# Editing a nanobody against an Eggerthellaceae protein

The target is a predicted transcriptional regulator from Eggerthellaceae, possibly just one domain of it: MENTSLKSQVGSNIARLRTAAGIPQGSFALMVGVSRQYLIDIESGRANPTVDVLERIAGGLDIPIRALFEDF

The starting nanobody, numbered sequentially along its chain: QVQLVESGGGLVQPGGRLRLSCAASGFDDPVNNMQWYRQSPGTERELVAAINIRFGIIDYGDSVKGRFTISRDNAKTTVYLEMNSLKPEDTATYYCSALRRATLYWGRGTQVTVSS

Co-folded model of the target and the binder:
């Protein structure tokens, strides 16, 4: 039985990478074209974002999409 | 050497207009993800406008929607902020920023003052 879902792991990585870049959540949501609440839900692992949304998030950080799936 | 240089700030009357420019140099590739921020004394720096040409994203902070327009030149070396219907509340230092490989780069800022 897994205690940490892939959504939670990816969401945690997004939050870590965004915070390391020094970008507040509200600003980042605007930069990637999602609502602030949706970004909150993505980062906490409550949302199931599409590949398209993940691509926009990675592109918003100017990193490859694979970086969102690393360091679990 | 990465540089972002803002210009076009100044003193303007309420209802006036200004166009800010930010010239980007020293990046290896054209930068897709650029923004304008502003900050007044005693406040936090606030996102004003963002453009990401790779994904066709243009977005604005609520306080400036309908009045400000972010755009880029064809060579993708300059980002602009066209500011119309300026209000005293728009008085701030305006900063250009670029996001490249998860790093924010900042210009030195240009002052905009909206006053009678």
């Amino acid at each position: 039985m897994e205690n940490t879902s892939l959504k939670s792991q990816v969401g945690s990585n997004i939050a870590r990478l965004r915070t390391a870049a020094g970008i507040p959540q509200g600003s980042f949501a605007l930069m990637v074209g999602v609502s602030r609440q949706y970004l909150i839900d993505i980062e906490s692992g409550r949302a199931n974002p599409t590949v398209d949304v993940l691509e926009r998030i990675a592109g918003g950080l100017d990193i490859p999409i694979r970086a969102l799936f690393e360091d679990f | 050497q990465v540089q972002l240089v803002e210009s076009g700030g100044g003193l303007v009357q309420p209802g006036g207009r200004l166009r800010l420019s930010c010239a980007a140099s020293g990046f290896d590739d054209p930068v897709n993800n650029m923004q304008w921020y502003r900050q007044s004394p005693g406040t936090e720096r606030e996102l004003v406008a963002a453009i990401n040409i790779r994904f066709g994203i243009i977005d604005y902070g609520d306080s400036v929607k309908g009045r400000f327009t972010i755009s880029r030149d064809n060579a993708k070396t300059t980002v602009y902020l066209e500011m119309n219907s300026l209000k005293p509340e728009d008085t701030a230092t305006y900063y250009c920023s670029a996001l490249r490989r998860a790093t924010l780069y900042w210009g030195r800022g240009t002052q905009v003052t909206v006053s009678s």

Every structure and every effect of an edit described here is computed, not measured.

1. The first design is N33L+L99I+R101K. In the binder, Asn33 hydrogen-bonds to the backbone of target Gly60, Leu99 rests on target Ile23 and Leu61, and the Arg101 backbone hydrogen-bonds to target Asp62. This design is predicted to bind more loosely than the start, which remains the parent, the best design so far. The binder shifts: Leu33 meets target Ser27, Leu30 and Met31, Ile99 trades Leu61 for Met31, and Lys101 only leans on Asp62. New hydrogen bonds elsewhere apparently don't make up for those lost, though no single edit can be blamed.

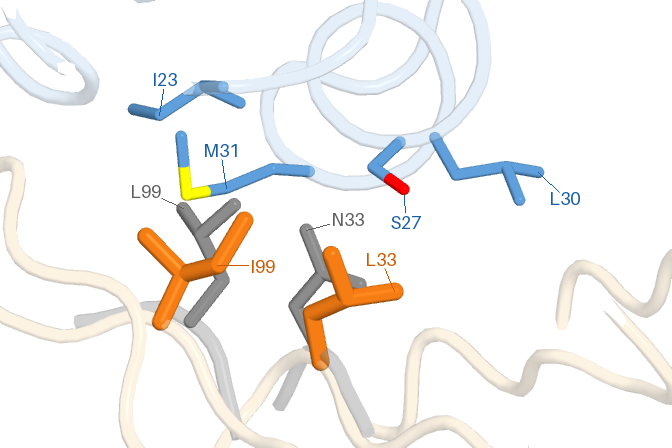
N33L and L99I near target Ile23, Ser27, Leu30 and Met31, with the old binder laid onto the new pose, old side chains gray, new ones orange and target residues blue. Here and below, any dashes link polar atoms that lie close in one sampled model; the text follows the consensus of the predictions, so the two can differ.

2. L104Y changes a CDR3 leucine that grazes target Ala21 and Ile23. Relative to the parent, it weakens the predicted association and is dropped. Tyr104 reaches target Ile23 and Met31, so contact isn't lacking. A rigid ring with a polar tip may simply suit this greasy patch poorly.

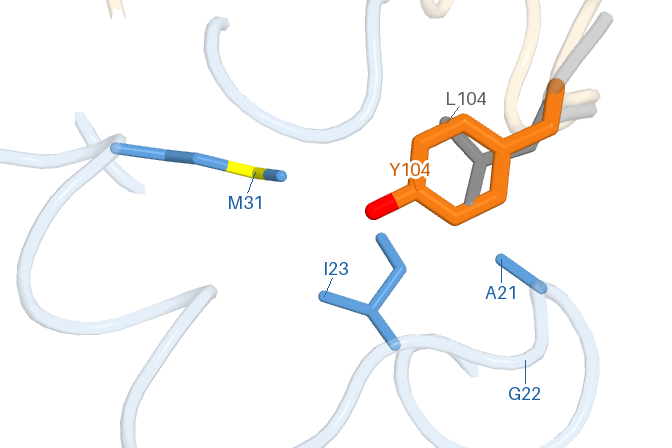
L104Y beside target Ala21, Ile23 and Met31.

3. N52R replaces a CDR2 asparagine that just brushes target Gly59 and Gly60. Predicted binding suffers, and the parent stays. Arg52 lies against target Arg56 and Gly59 and hydrogen-bonds to the Arg56 backbone, but binder Phe55 loses its hold on both residues. The long side chain probably crowds its neighbor, and it also puts two positive charges together.

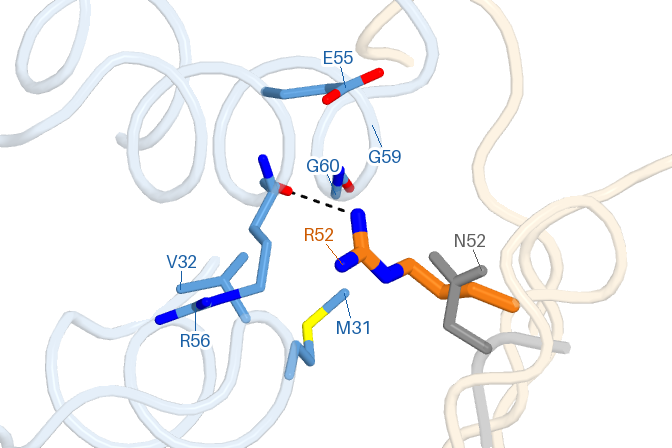
N52R with target Arg56, Gly59 and Gly60.

4. L104M returns to the leucine at the fringe of target Ala21 and Ile23. The design is expected to bind more tightly and becomes the parent. Met104 settles against Ile23. A flexible, unbranched, nonpolar chain can plausibly follow this surface better than either leucine or tyrosine.

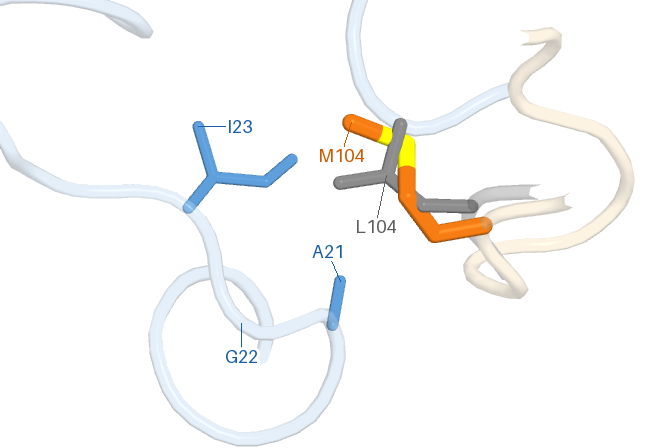
L104M next to target Ala21, Gly22 and Ile23.

5. N33L, now alone, replaces the CDR1 residue that hydrogen-bonds to the target's Gly60 backbone. Compared with the parent, the modelled association is far weaker, so Asn33 stays. Leu33 turns to target Leu30 and Met31. Meanwhile binder Ala50 loses target Met31, Ile57 loses target Val32, and Arg101 loses its backbone-to-backbone bond with target Asp62. Leucine's side chain cannot hydrogen-bond, and the asparagine's bond seems to help seat the other loops.

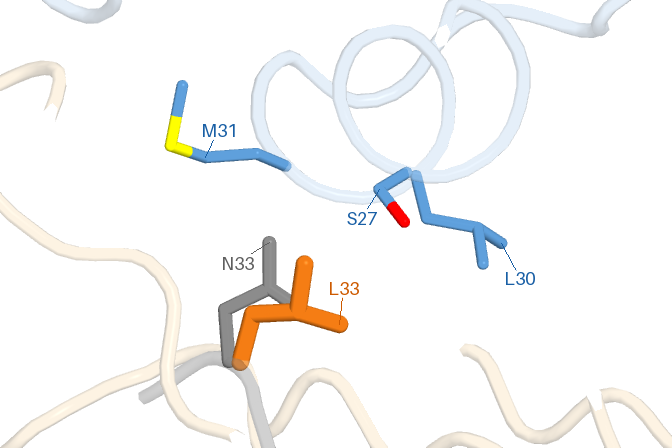
N33L near target Ser27, Leu30 and Met31, with the old binder laid onto the new pose.

6. N33Y puts an aromatic ring in place of the same link to target Gly60. Here computed binding suffers badly, and the edit is discarded. The prediction finds no reliable placement, leaving no contacts to interpret. Tyrosine can hydrogen-bond, but its hydroxyl likely sits too far out to stand in for a short amide.

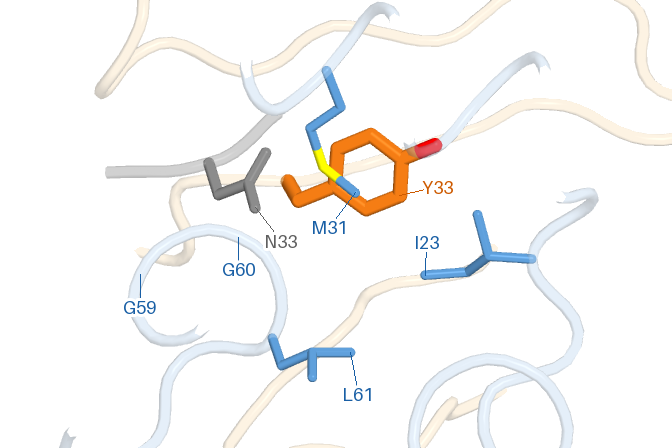
N33Y with target Ile23, Met31, Gly60 and Leu61.

7. N33Y+N52Y+I57V changes binder Asn33, bonded to target Gly60, along with Asn52, which skims Gly59 and Gly60, and Ile57, which sits on target Val32. The combination is predicted to bind more loosely and is not kept. In a shifted pose, Tyr33 meets target Ile23, Tyr52 meets Met31 and Val57 meets Leu30, while binder Gln35 and Leu47 lose their packing. The two added rings may force this rearrangement, but the edits' effects can't be separated.

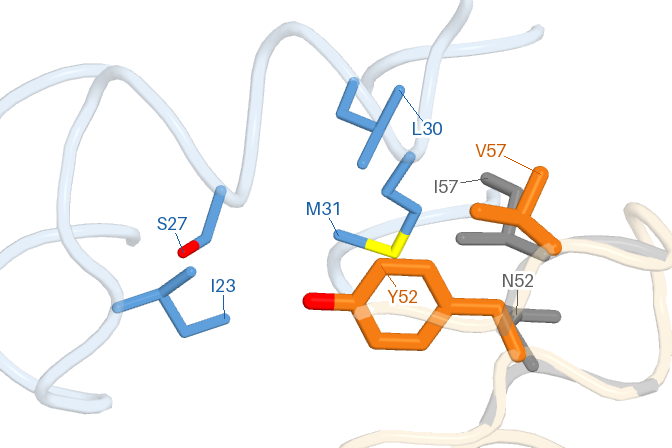
N52Y and I57V near target Leu30 and Met31, with the old binder laid onto the new pose.

8. A102I enlarges a CDR3 residue whose backbone hydrogen-bonds to that of target Leu61. Against the parent, the predicted association is about the same, and alanine stays. Ile102 keeps the bond and adds packing on target Leu17, Ala20, Ala21 and Ile63. The contacts don't explain why that brings no gain.

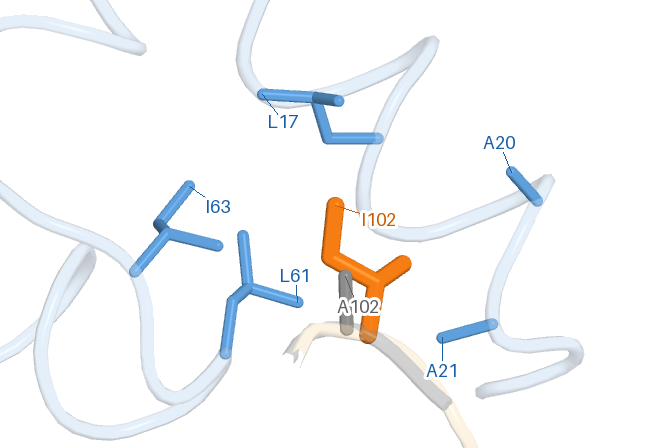
A102I among target Leu17, Ala20, Ala21, Leu61 and Ile63.

9. L99H swaps out the CDR3 leucine that lies on target Ile23 and Leu61. Expected binding falls sharply, and the parent stands. No trustworthy pose emerges. A flat, polar ring is presumably a poor partner for these two aliphatic side chains.

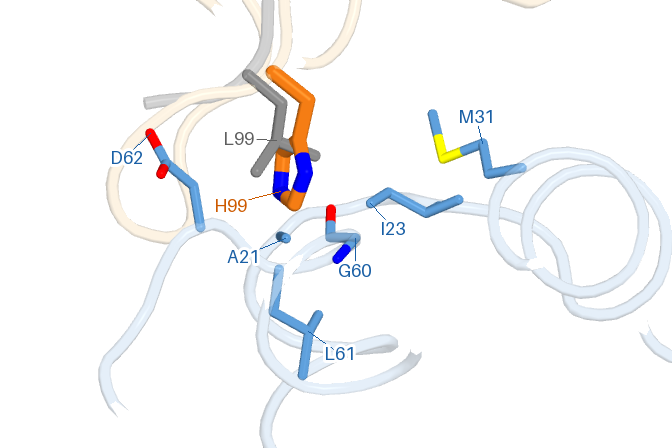
L99H with target Ile23, Met31 and Leu61.

10. F55W enlarges the CDR2 ring that covers target Glu55, Arg56 and Gly59. This version is modelled as binding more loosely, so Phe55 is retained. Trp55 keeps Glu55 and Arg56 but leaves Gly59, while binder Asn33 and Ile57 pick up contacts. The larger ring may sit less neatly on the helix, though the contacts give no clear answer.

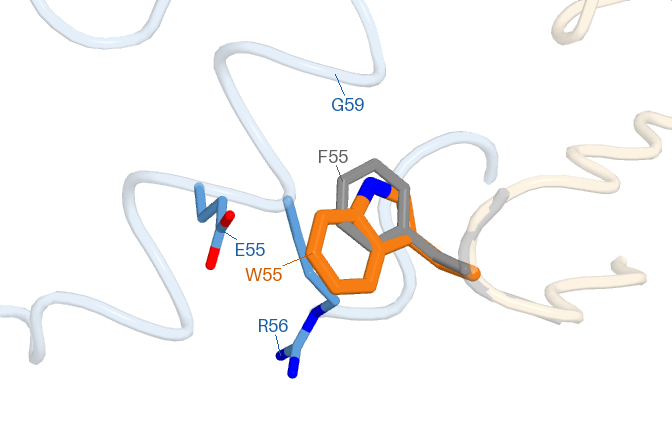
F55W against target Glu55, Arg56 and Gly59.

11. G56D+L99I+R100K alters binder Gly56, which has no steady target contact, Leu99, on target Ile23 and Leu61, and Arg100, salt-bridged to target Asp62. Relative to the parent, the trio strengthens the predicted association, and all three edits carry forward. Ile99 keeps both partners and adds target Met31, Lys100 keeps the salt bridge and also packs on Asp62, and Asp56 finds no lasting partner. Fuller packing is a plausible cause, but no edit is isolated, and L99I also appeared in the less favorable first design.

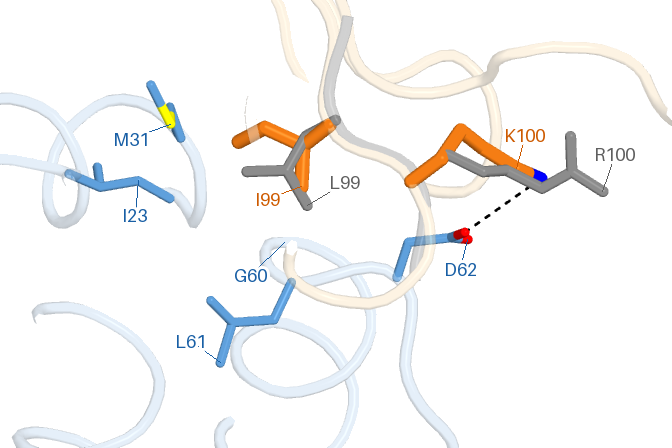
L99I and R100K with target Ile23, Met31, Leu61 and Asp62.

12. I53S shrinks a CDR2 residue that makes no consistent contact with the target. Computed binding is essentially unaffected, and the parent keeps Ile53. Ser53 doesn't engage the target either, which likely explains why the swap matters so little.

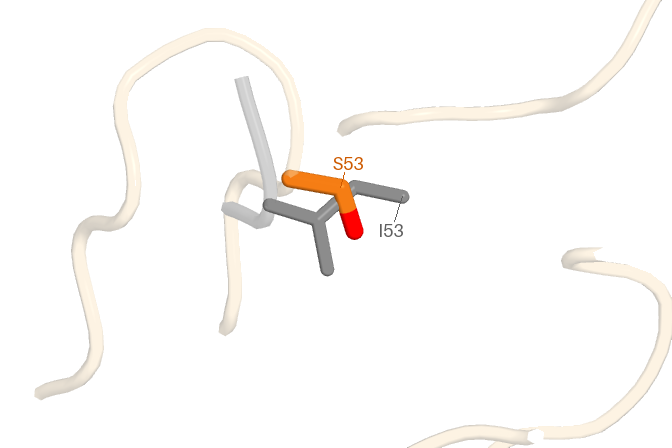
I53S, with no target residue close enough to be drawn.

13. N52L revisits the asparagine in glancing contact with target Gly59 and Gly60. The design is predicted to bind more tightly and takes over as parent. Leu52 packs on target Val32 and Gly60, although binder Phe55 lets go of Gly59. Glycine leaves the helix surface open, and a medium-sized nonpolar side chain probably covers it without arginine's length or charge.

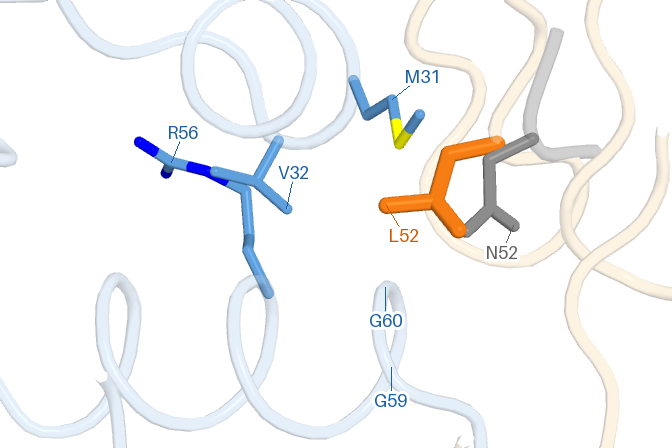
N52L with target Val32, Gly59 and Gly60.

14. I99F puts a ring where the binder's isoleucine touches target Ile23, Met31 and Leu61. Next to the parent, the modelled association is much weaker, and Ile99 stays. Phe99 gains target Ala21 but gives up Met31, while binder Leu52 and Ile57 come off target Gly60 and Val32, respectively. Since histidine also fared badly, this site seems to need an aliphatic shape as well as greasiness.

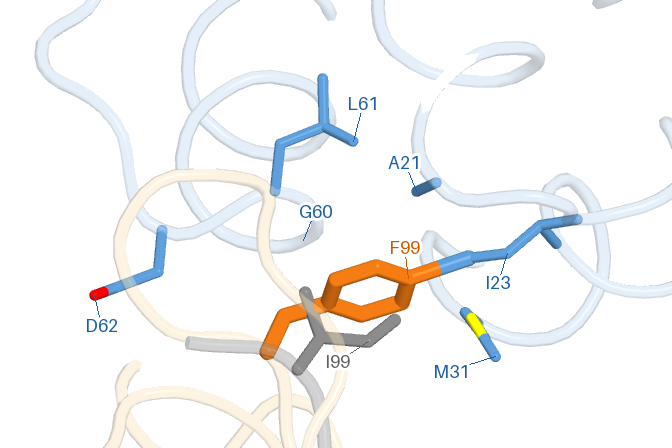
I99F among target Ala21, Ile23, Met31 and Leu61.

15. R101S shortens a CDR3 residue that hydrogen-bonds through its backbone to target Asp62. Predicted binding holds about level, and Arg101 remains. Ser101 keeps that bond and adds a backbone-to-backbone one with Asp62. The main chain appears to do the work here, with little help from the arginine's charge.

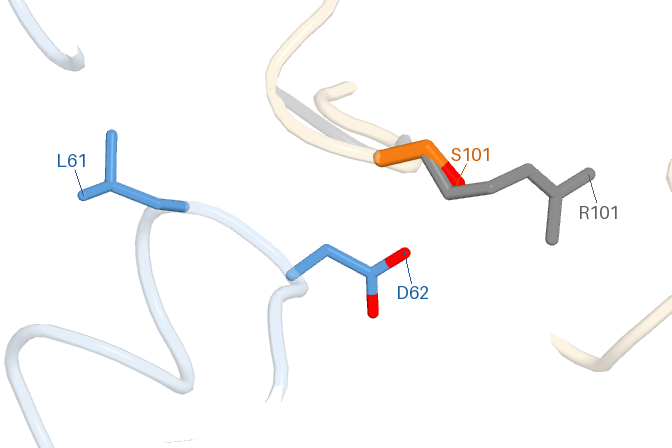
R101S beside target Leu61 and Asp62.

16. R54D reverses the charge of a CDR2 arginine that began with a salt bridge to target Glu55 but now only grazes Glu55 and Gly59. The design is expected to bind much like the parent, which is kept. Asp54 has no steady target contact, suggesting that this position contributes little in the current pose.

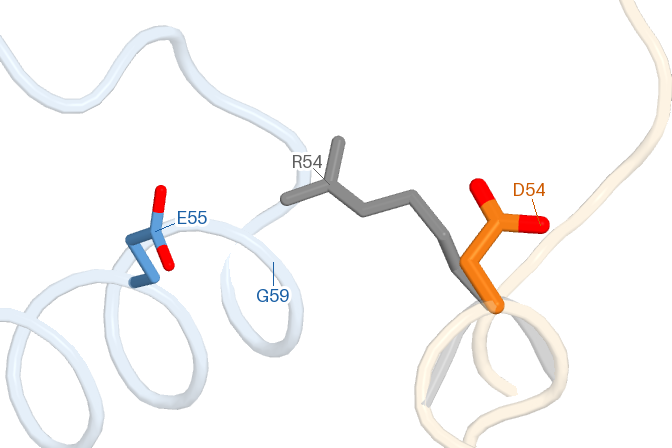
R54D near target Glu55 and Gly59.

The best overall is design 13, which carries N52L+G56D+L99I+R100K+L104M. It is predicted to bind far better than the start, with a confidently modelled interface.

Its sequence: QVQLVESGGGLVQPGGRLRLSCAASGFDDPVNNMQWYRQSPGTERELVAAILIRFDIIDYGDSVKGRFTISRDNAKTTVYLEMNSLKPEDTATYYCSAIKRATMYWGRGTQVTVSS

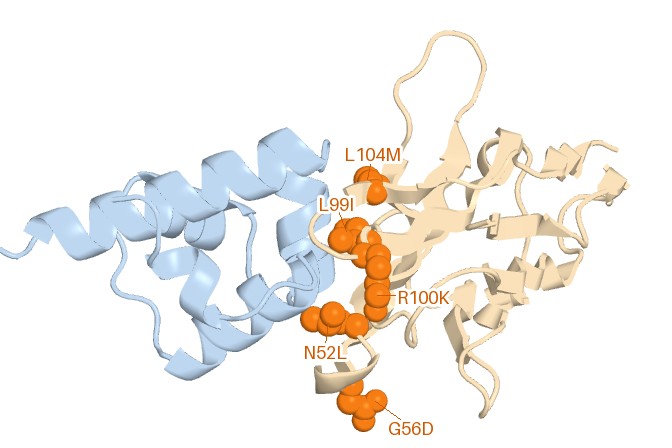
The final complex, with the target pale blue, the binder pale orange and the side chains that differ from the start as orange spheres.

So what does this target want? The predictions favor nonpolar side chains without rings on its hydrophobic surface: binder Ile99 on target Ile23, Met31 and Leu61, Leu52 on target Val32 and Gly60, and Met104 on target Ile23. Binder Phe55 covers target Glu55 and Arg56, and Ile57 rests on Val32 and Arg56. Binder Gln35, Leu47, Ala50 and Asp59, never varied, line the target's stretch from Ser27 to Met31.

The favored polar anchors are the short amide of binder Asn33 on the target's Gly60 backbone, and the backbone of binder residues 101 and 102 against target Asp62 and Leu61. The best design also keeps a positive charge at binder position 100, facing Asp62. Binder positions 53, 54, 101 and 102 each tolerate the one swap tried alone there.

The predictions argue against leucine or tyrosine at binder position 33, rings at 99, tyrosine at 104, arginine at 52 and tryptophan at 55. Against this target, they favor a side chain that fits its spot and leaves the anchors in place over one that merely touches more.